# A nanobody against a bacterial PqqD family protein

The starting design is a 121-residue nanobody that sits across the β-strands of its target, a bacterial PqqD family protein. All structures and outcomes here are computed, and none has been tested at the bench.

Target sequence: MDEKYFSRKACWHTMEGQLVVHDSFSEHAPRMITMEPWYAVVFMSADGEHTVGDFVIQMAAQYEAGEPAGLREQIHEIMGTLIEEGILRLHEEPEPLPTYFAEEYFEQDAEIRNQQMQADGLID

Starting nanobody: EVQLVESGGGLVQPGGSLTLSCAASGFTFSDSLMAWYRQAPGKKRELVAGISSGGGAIYMDSVKGRFTISRDNAKNSVYLQMNSLRAEDTAVYYCARPRILGPNYVTADHWGQGTLVTVSS

Structure prediction before any mutation:
């Protein structure tokens, strides 16, 4: 998994600092998903332009004493959960997020968002 | 056992008002984000409004300014005040508690059975 890029595949917004994910496109959609902070960090870091390995290195660098034991395994477990939920995917090449997954949902122009999703084949 | 029970649906004229209620049980309501969704005939279910545990609210653009979401933590209830109703607001309305992802638990999303709102002359 470390060689793969990772992207979020759901819209999101915050409510009083809490991440809220609107799952509109998974097998289980439509639903709202909330998550504990570490899960939210991984979801929000899923910009399609970094590998899982790059992300692990970036997180390890935040620790003055060096990489904590089990950090990579913990990140892989969180990513596995997000993939199983259908809101994160792995891919072989870097892929910038479309605007409708990159920006906060309620700050987007609804007509432009819907046109972009239609052009990308996500909605009719 | 989580239960969400919607009520207050009915037939209403365009421009009219209606209040939906959702009674919640089986979880710590005061800690939970809650939402209203709706499903119009022949359409996919869609978000209407959400309310955080602290009372902060968000609204879909089509209902902003007309609908108000609120909660009463003492009664374990969430409400949707719908004003200036239009024909396109005709739908089954669902109360929802979101799915929660975390290391110690995965809490399934829960949905009520829905309450029908019909806006017609």
């Amino acid at each position: 998994m470390d060689e793969k890029y990772f992207s979020r595949k759901a819209c999101w917004h915050t409510m009083e600092g809490q991440l809220v994910v609107h799952d509109s496109f998974s097998e289980h959609a439509p639903r709202m998903i909330t998550m504990e902070p570490w899960y939210a960090v991984v979801f929000m870091s899923a910009d399609g332009e970094h590998t899982v390995g790059d992300f692990v290195i970036q997180m390890a660098a935040q620790y003055e004493a060096g990489e904590p034991a089990g950090l990579r395994e913990q990140i892989h477990e969180i990513m596995g959960t997000l993939i199983e939920e259908g809101i994160l995917r792995l891919h072989e090449e870097p892929e910038p997020l479309p605007t409708y997954f990159a920006e906060e949902y309620f700050e987007q122009d609804a007509e432009i968002r819907n046109q972009q999703m239609q052009a990308d084949g996500l909605i009719d | 056992e989580v239960q969400l029970v919607e009520s207050g649906g009915g037939l209403v004229q365009p421009g009219g008002s209606l209040t939906l209620s959702c009674a919640a049980s089986g979880f710590t309501f005061s800690d939970s984000l809650m939402a209203w969704y709706r499903q119009a005939p022949g359409k996919k279910r869609e978000l209407v409004a959400g309310i955080s545990s602290g009372g902060g609210a968000i609204y879909m653009d089509s209902v902003k300014g007309r609908f108000t979401i609120s909660r009463d933590n003492a009664k374990n209830s969430v409400y949707l005040q719908m004003n200036s109703l239009r024909a396109e607001d005709t739908a089954v309305y669902y109360c929802a508690r979101p799915r929660i992802l975390g290391p110690n638990y995965v809490t399934a999303d829960h949905w009520g059975q829905g309450t029908l709102v019909t806006v017609s002359s």

Residues are numbered sequentially along each chain, not by an antibody scheme.

CDR3 runs alongside a target strand, with the backbones of R99 and L101 hydrogen bonding to those of target M32, T34 and E36. Both side chains lie against target I33, and R99 forms a salt bridge with target E85 while sitting near the like charge of target R31. Binder D109 also touches R31, and binder P103 rests against target E36 and Y39.

Binder L33, L47 and P98 gather around target M32. In CDR2, S52 and the backbone of G56 hydrogen bond to target E16, while I58 covers target H13, M15 and F106.

## 1. G54R/I58V

With G54R/I58V, predicted affinity increases over the starting design. Glycine 54 only grazes target E16, whereas arginine lies against it and brings a complementary charge. Valine 58, one carbon smaller than isoleucine, still covers target H13, M15 and F106, and binder R99 gains contact with target R31.

Either replacement could account for the gain. Both are carried forward into the parent sequence, the running best on which further replacements are made.

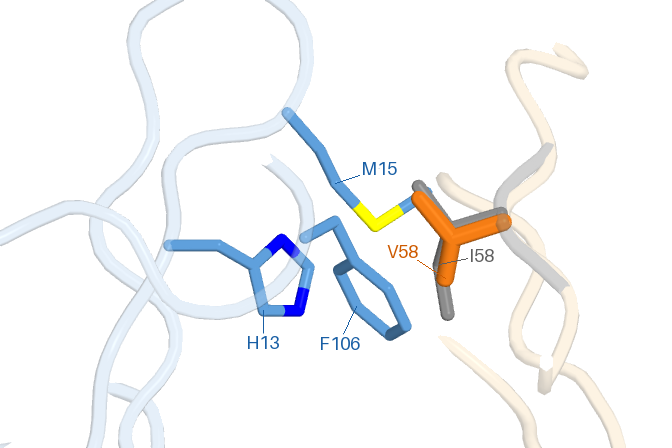
Binder I58V beside target H13, M15 and F106, with the old side chain in gray, the new one in orange and target residues in blue. Throughout, dashed lines are the polar contacts of just the one model drawn; some don't hold up in repeat predictions, and the text doesn't count them.

## 2. R99L

R99L leaves predicted binding about the same. Leucine keeps the backbone hydrogen bonds to target M32 and T34 and the contact with I33, but gives up the E85 salt bridge and the contact with R31. Binder L47 also loses touch with target M32.

Arginine here sits between an acid and a base, so removing an attraction and a repulsion together may roughly cancel. The parent sequence keeps R99.

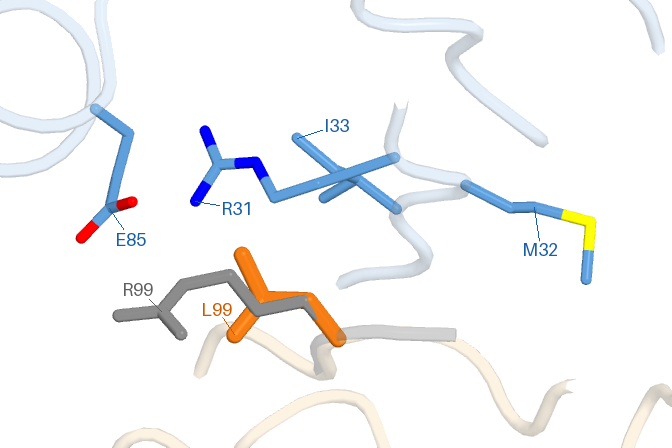
Binder R99L with target R31, M32, I33 and E85.

## 3. A108P

A108P is predicted to improve binding. Neither alanine nor proline at this CDR3 position makes a steady contact with the target, so contacts do not explain the gain. Proline restricts the backbone and may help hold the loop in its bound shape, though that is an inference. P108 joins the parent sequence.

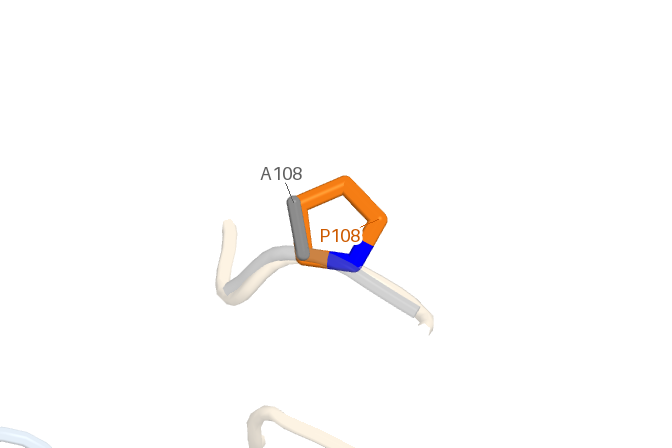
Binder A108P, with no target residue close enough to be drawn.

## 4. R54N/L101R

R54N/L101R brings a large predicted loss. The model cannot place this nanobody reliably on the target, so there are no new contacts to interpret.

In the parent sequence, R54 touches target E16, and L101 settles among target I33, M35, Y39 and E85. Despite that glutamate, the site is largely hydrophobic and plausibly a poor home for arginine, although R54N may contribute too. Neither replacement is kept.

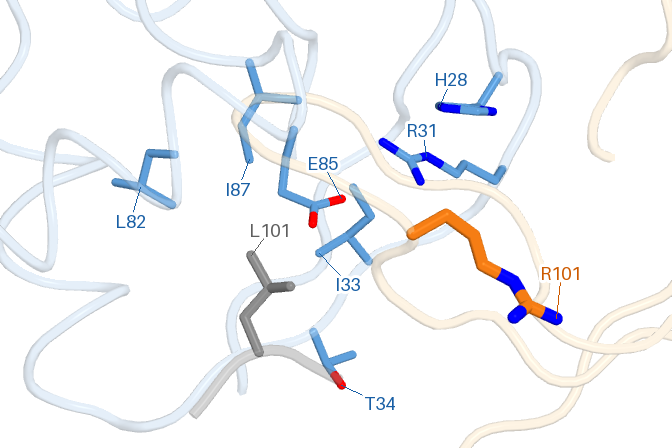
Binder L101R laid onto the earlier design's pose, near target R31, I33, T34, L82, E85 and I87.

## 5. S52A/R54Y

The S52A/R54Y design is less likely to bind, by the model. Alanine 52 still touches target M15 but lacks the hydroxyl that bonds to target E16. Tyrosine 54 lies against E16 as arginine does, without the positive charge.

Both replacements thus remove a likely partner for the same glutamate, which may explain the loss despite a new contact between binder M60 and target Y105. The parent sequence is unchanged.

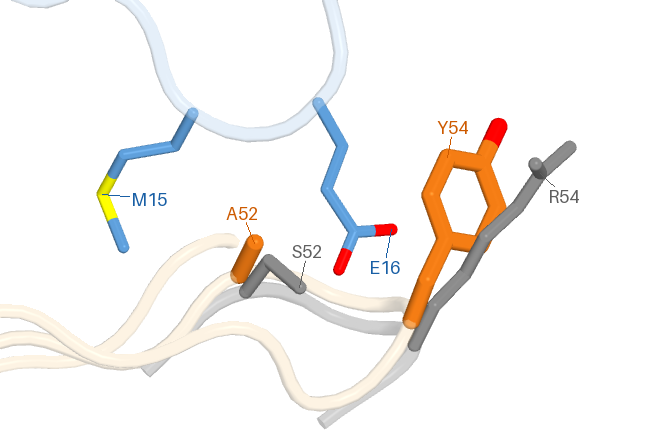
Binder S52A/R54Y with target M15 and E16.

## 6. G56W

Predicted affinity decreases sharply with G56W. Glycine bonds to target E16 through its backbone, and tryptophan both hydrogen bonds to E16 and lies against it, so the contacts offer little explanation. The CDR2 turn may need a backbone shape that glycine adopts easily, or may accommodate a bulky ring poorly. G56 stays.

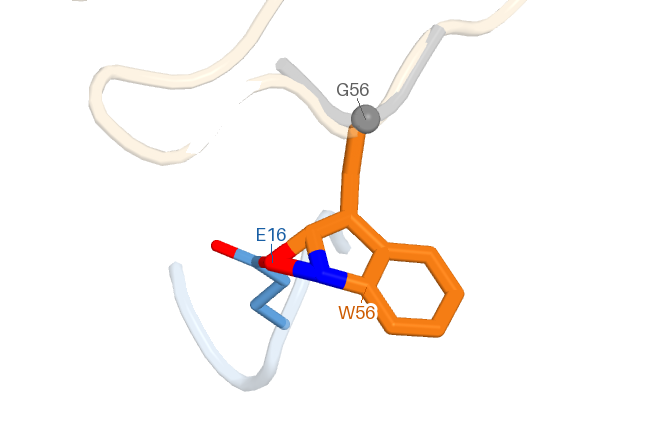
Binder G56W beside target E16.

## 7. R54G/V106D

R54G/V106D gives a predicted gain. Position 54 returns to glycine and again hardly reaches target E16, while CDR3 position 106 has no steady target contact as either valine or aspartate.

Other contacts shift. Binder L33 now reaches target V20, binder Y37 meets target R31, and binder N104 gains a backbone hydrogen bond to target E36. In exchange, binder G102 and Y105 lose hydrogen bonds to target Y39 and E36 respectively, and R99 no longer nestles against target E85, though their salt bridge remains.

CDR3 may have resettled, but the two replacements cannot be separated. Both enter the parent sequence, so arginine at 54 appears dispensable.

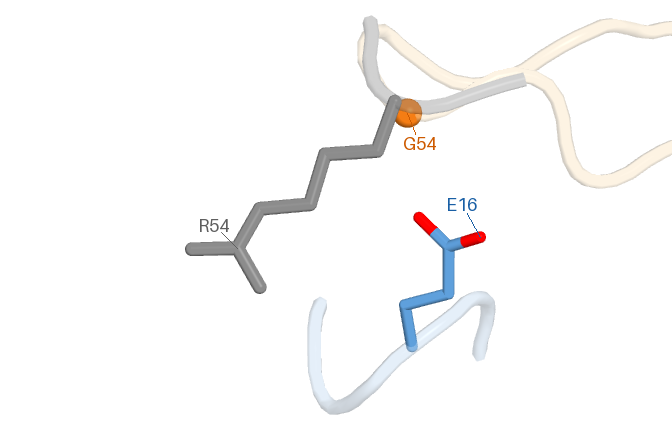
Binder R54G beside target E16.

## 8. L101F/D109A

L101F/D109A is predicted to impair binding severely. Phenylalanine keeps the leucine's contacts and extends to target T81 and L82, and binder P98 gains target I33. Alanine 109, however, loses contact with target R31, as does binder W111.

Removing an acid beside that arginine could be costly, or the larger ring could fit poorly despite its wider reach. Either way, touching more of the target need not make a better design. The parent sequence stands.

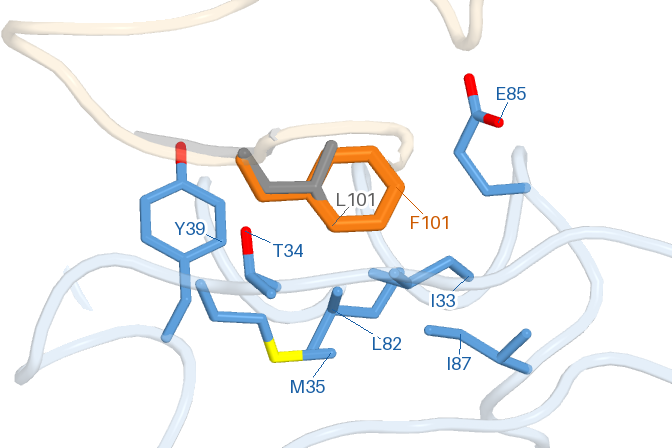
Binder L101F among target I33, M35, Y39, L82 and E85.

## 9. V58L/D109G

By the model, V58L/D109G is far less likely to bind. Leucine 58 covers the same target H13, M15 and F106 as valine, and binder M60 gains contact with F106. Glycine 109 lets go of target R31. Binder Y37 loses both R31 and its hydrogen bond to the target M32 backbone, and binder L33 slips off target V20.

As in design 8, removing D109 coincides with a looser hold around target R31. That points toward the aspartate without clearing V58L, and both replacements are dropped.

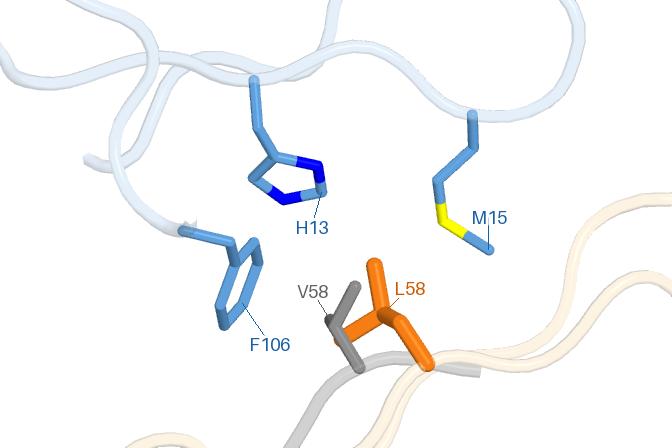
Binder V58L against target H13, M15 and F106.

## 10. R99F/I100N

A large predicted loss follows from R99F/I100N. Phenylalanine 99 preserves the backbone pairing and touches target R31, I33 and E85, but cannot form the salt bridge. Asparagine 100 adds a hydrogen bond to target T34, which isoleucine only brushes. Farther off, binder L33, Y37 and L47 lose their packing with target V20, R31 and M32 respectively.

Since R99L gives up the same salt bridge at no clear cost, charge alone is an unlikely explanation. The bulky ring or the polar residue at 100 may instead shift how the nanobody sits. Neither is kept.

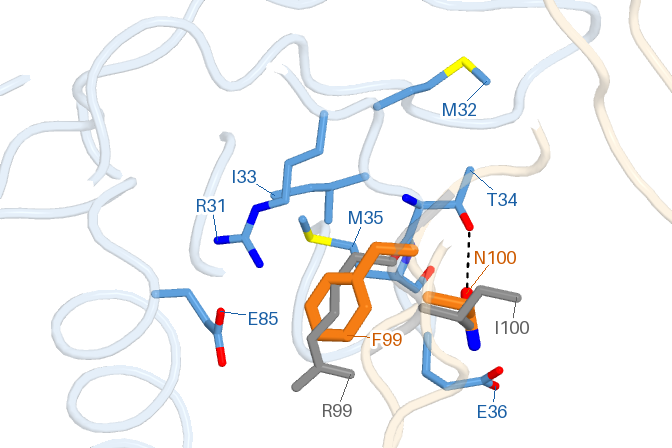
Binder R99F/I100N along target R31 through E36, with target E85 nearby.

## 11. R99D/D109N

With R99D/D109N, predicted affinity decreases greatly. Aspartate 99 reverses the electrostatics, forming a salt bridge with target R31 while facing the like charge of E85, and it no longer lies against target I33. Asparagine 109 still touches R31 but is neutral. Binder L101 loses target Y39, and binder N104 loses its hydrogen bonds to target E36.

Repulsion from E85, poorer cover of I33 and the missing charge at 109 are all plausible causes. The parent sequence is retained.

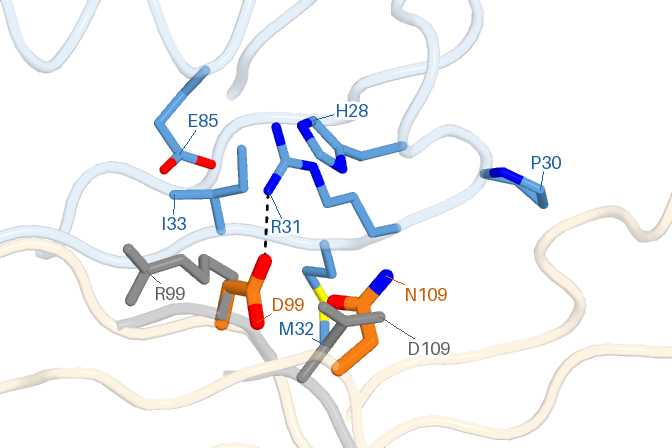
Binder R99D/D109N with target P30, R31, M32, I33 and E85.

## 12. P98H

P98H is predicted to impair binding. Histidine keeps the proline's contacts with target M32 and T34 and adds a hydrogen bond to T34, while binder A35 loses contact with M32. A compact, rigid proline probably suits the hydrophobic cluster around this methionine better than a larger polar ring does. P98 stays.

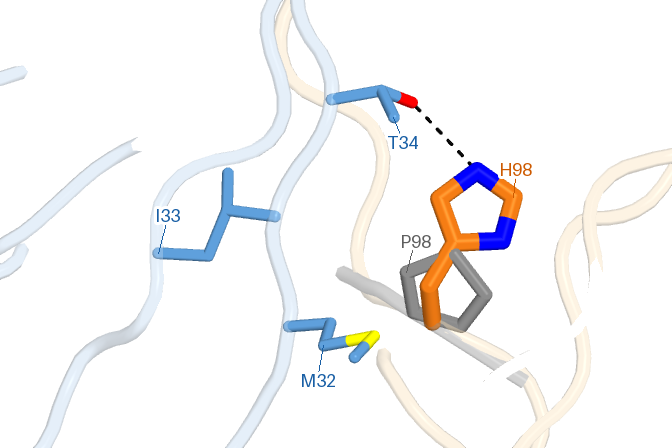
Binder P98H beside target M32, I33 and T34.

## 13. R99S/N104D

R99S/N104D makes the nanobody much less likely to bind, by the model. Serine 99 keeps the backbone pairing and touches target I33, but loses R31 and the E85 salt bridge. Asparagine 104 hydrogen bonds to target E36, whereas aspartate makes no steady contact, and binder Y105 loses its backbone bond to E36 as well.

Turning a hydrogen bond donor into an acid beside a glutamate could well push the loop away, although the serine may share the blame. Neither replacement is carried forward.

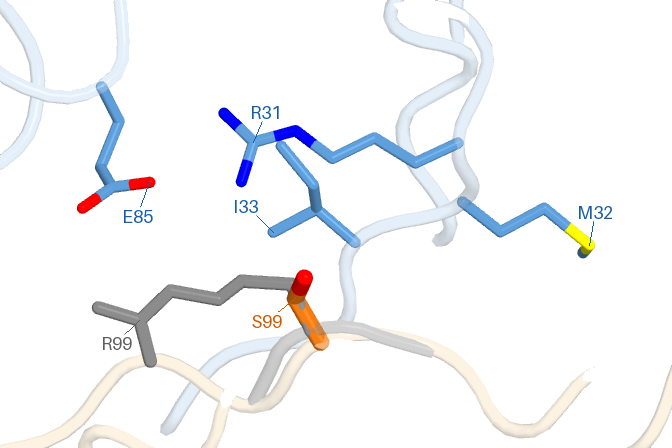
Binder R99S with target R31, M32, I33 and E85.

## 14. L33E/V58L

For L33E/V58L, the predicted loss is large. Leucine 33 in CDR1 rests on target V20 and M32, while glutamate only skims target M15, Q18, M32 and T34. Leucine 58 keeps the valine's partners.

A carboxylate is a poor match for this hydrophobic patch, making L33E the natural suspect. Still, both designs containing V58L fare badly, so it may carry its own cost. The parent sequence stands.

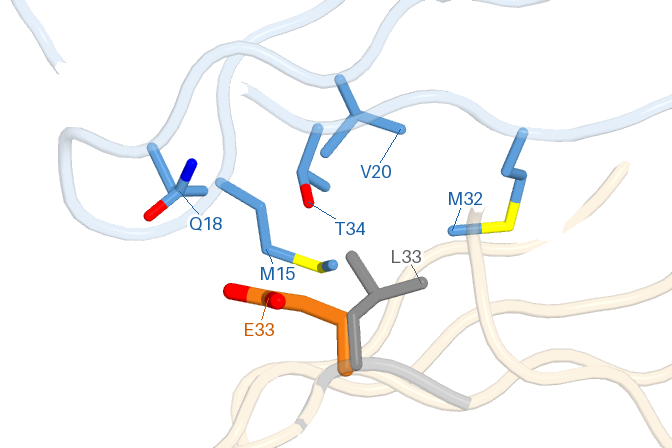
Binder L33E near target M15, Q18, V20, M32 and T34.

## 15. A57M

Predicted affinity is essentially unchanged by A57M. Alanine and methionine alike make only glancing contact with target M15, so the longer CDR2 side chain seems to find nothing more to hold. The parent sequence keeps A57.

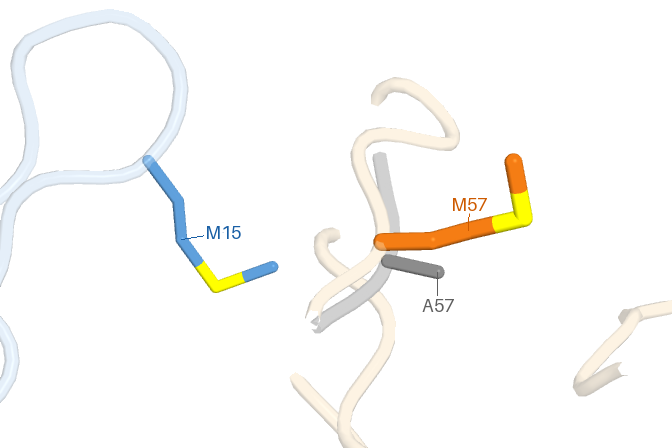
Binder A57M beside target M15.

## What this target wants from a binder

The best overall is design 7, which differs from the start by I58V/V106D/A108P. It is predicted to bind far better than the starting nanobody, and its interface is modelled with confidence.

Final nanobody: EVQLVESGGGLVQPGGSLTLSCAASGFTFSDSLMAWYRQAPGKKRELVAGISSGGGAVYMDSVKGRFTISRDNAKNSVYLQMNSLRAEDTAVYYCARPRILGPNYDTPDHWGQGTLVTVSS

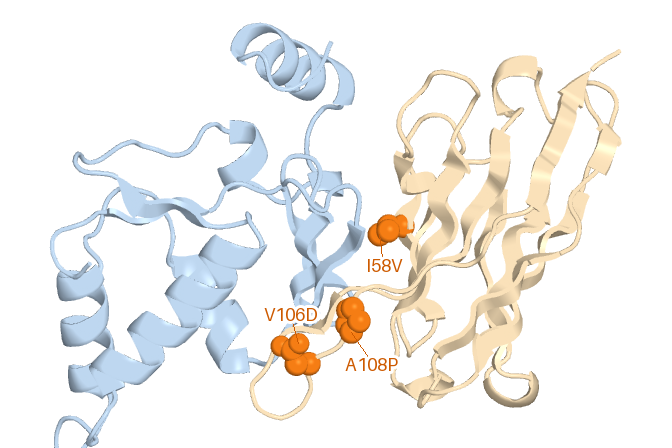
The whole final complex, with the target in pale blue, the binder in pale orange and the I58V/V106D/A108P side chains as orange spheres.

The predictions favor a CDR3 whose backbone pairs with target M32, T34 and E36, flanked by hydrophobic side chains of modest size. Binder L33 and P98 close around target M32 with help from A35 and L47, L101 lies among target I33, M35 and Y39, and V58 covers target H13, M15 and F106.

They also favor suitable partners for the target's charges: binder S52 and G56 at E16, binder N104 at E36, and binder D109 at R31. Every design that replaces D109 fares much worse, though each carries a second replacement. At binder position 99, arginine and leucine perform alike where directly compared. Away from the contacts, proline at 108 helps by itself, while aspartate at 106 is supported only together with glycine at 54.

On the binder, the predictions argue most directly against tryptophan at 56 and histidine at 98. With less certainty, because the evidence comes from paired replacements, they also disfavor a charge at 33 or 101, an acid at 99 or 104, phenylalanine at 99 or 101, and leucine at 58.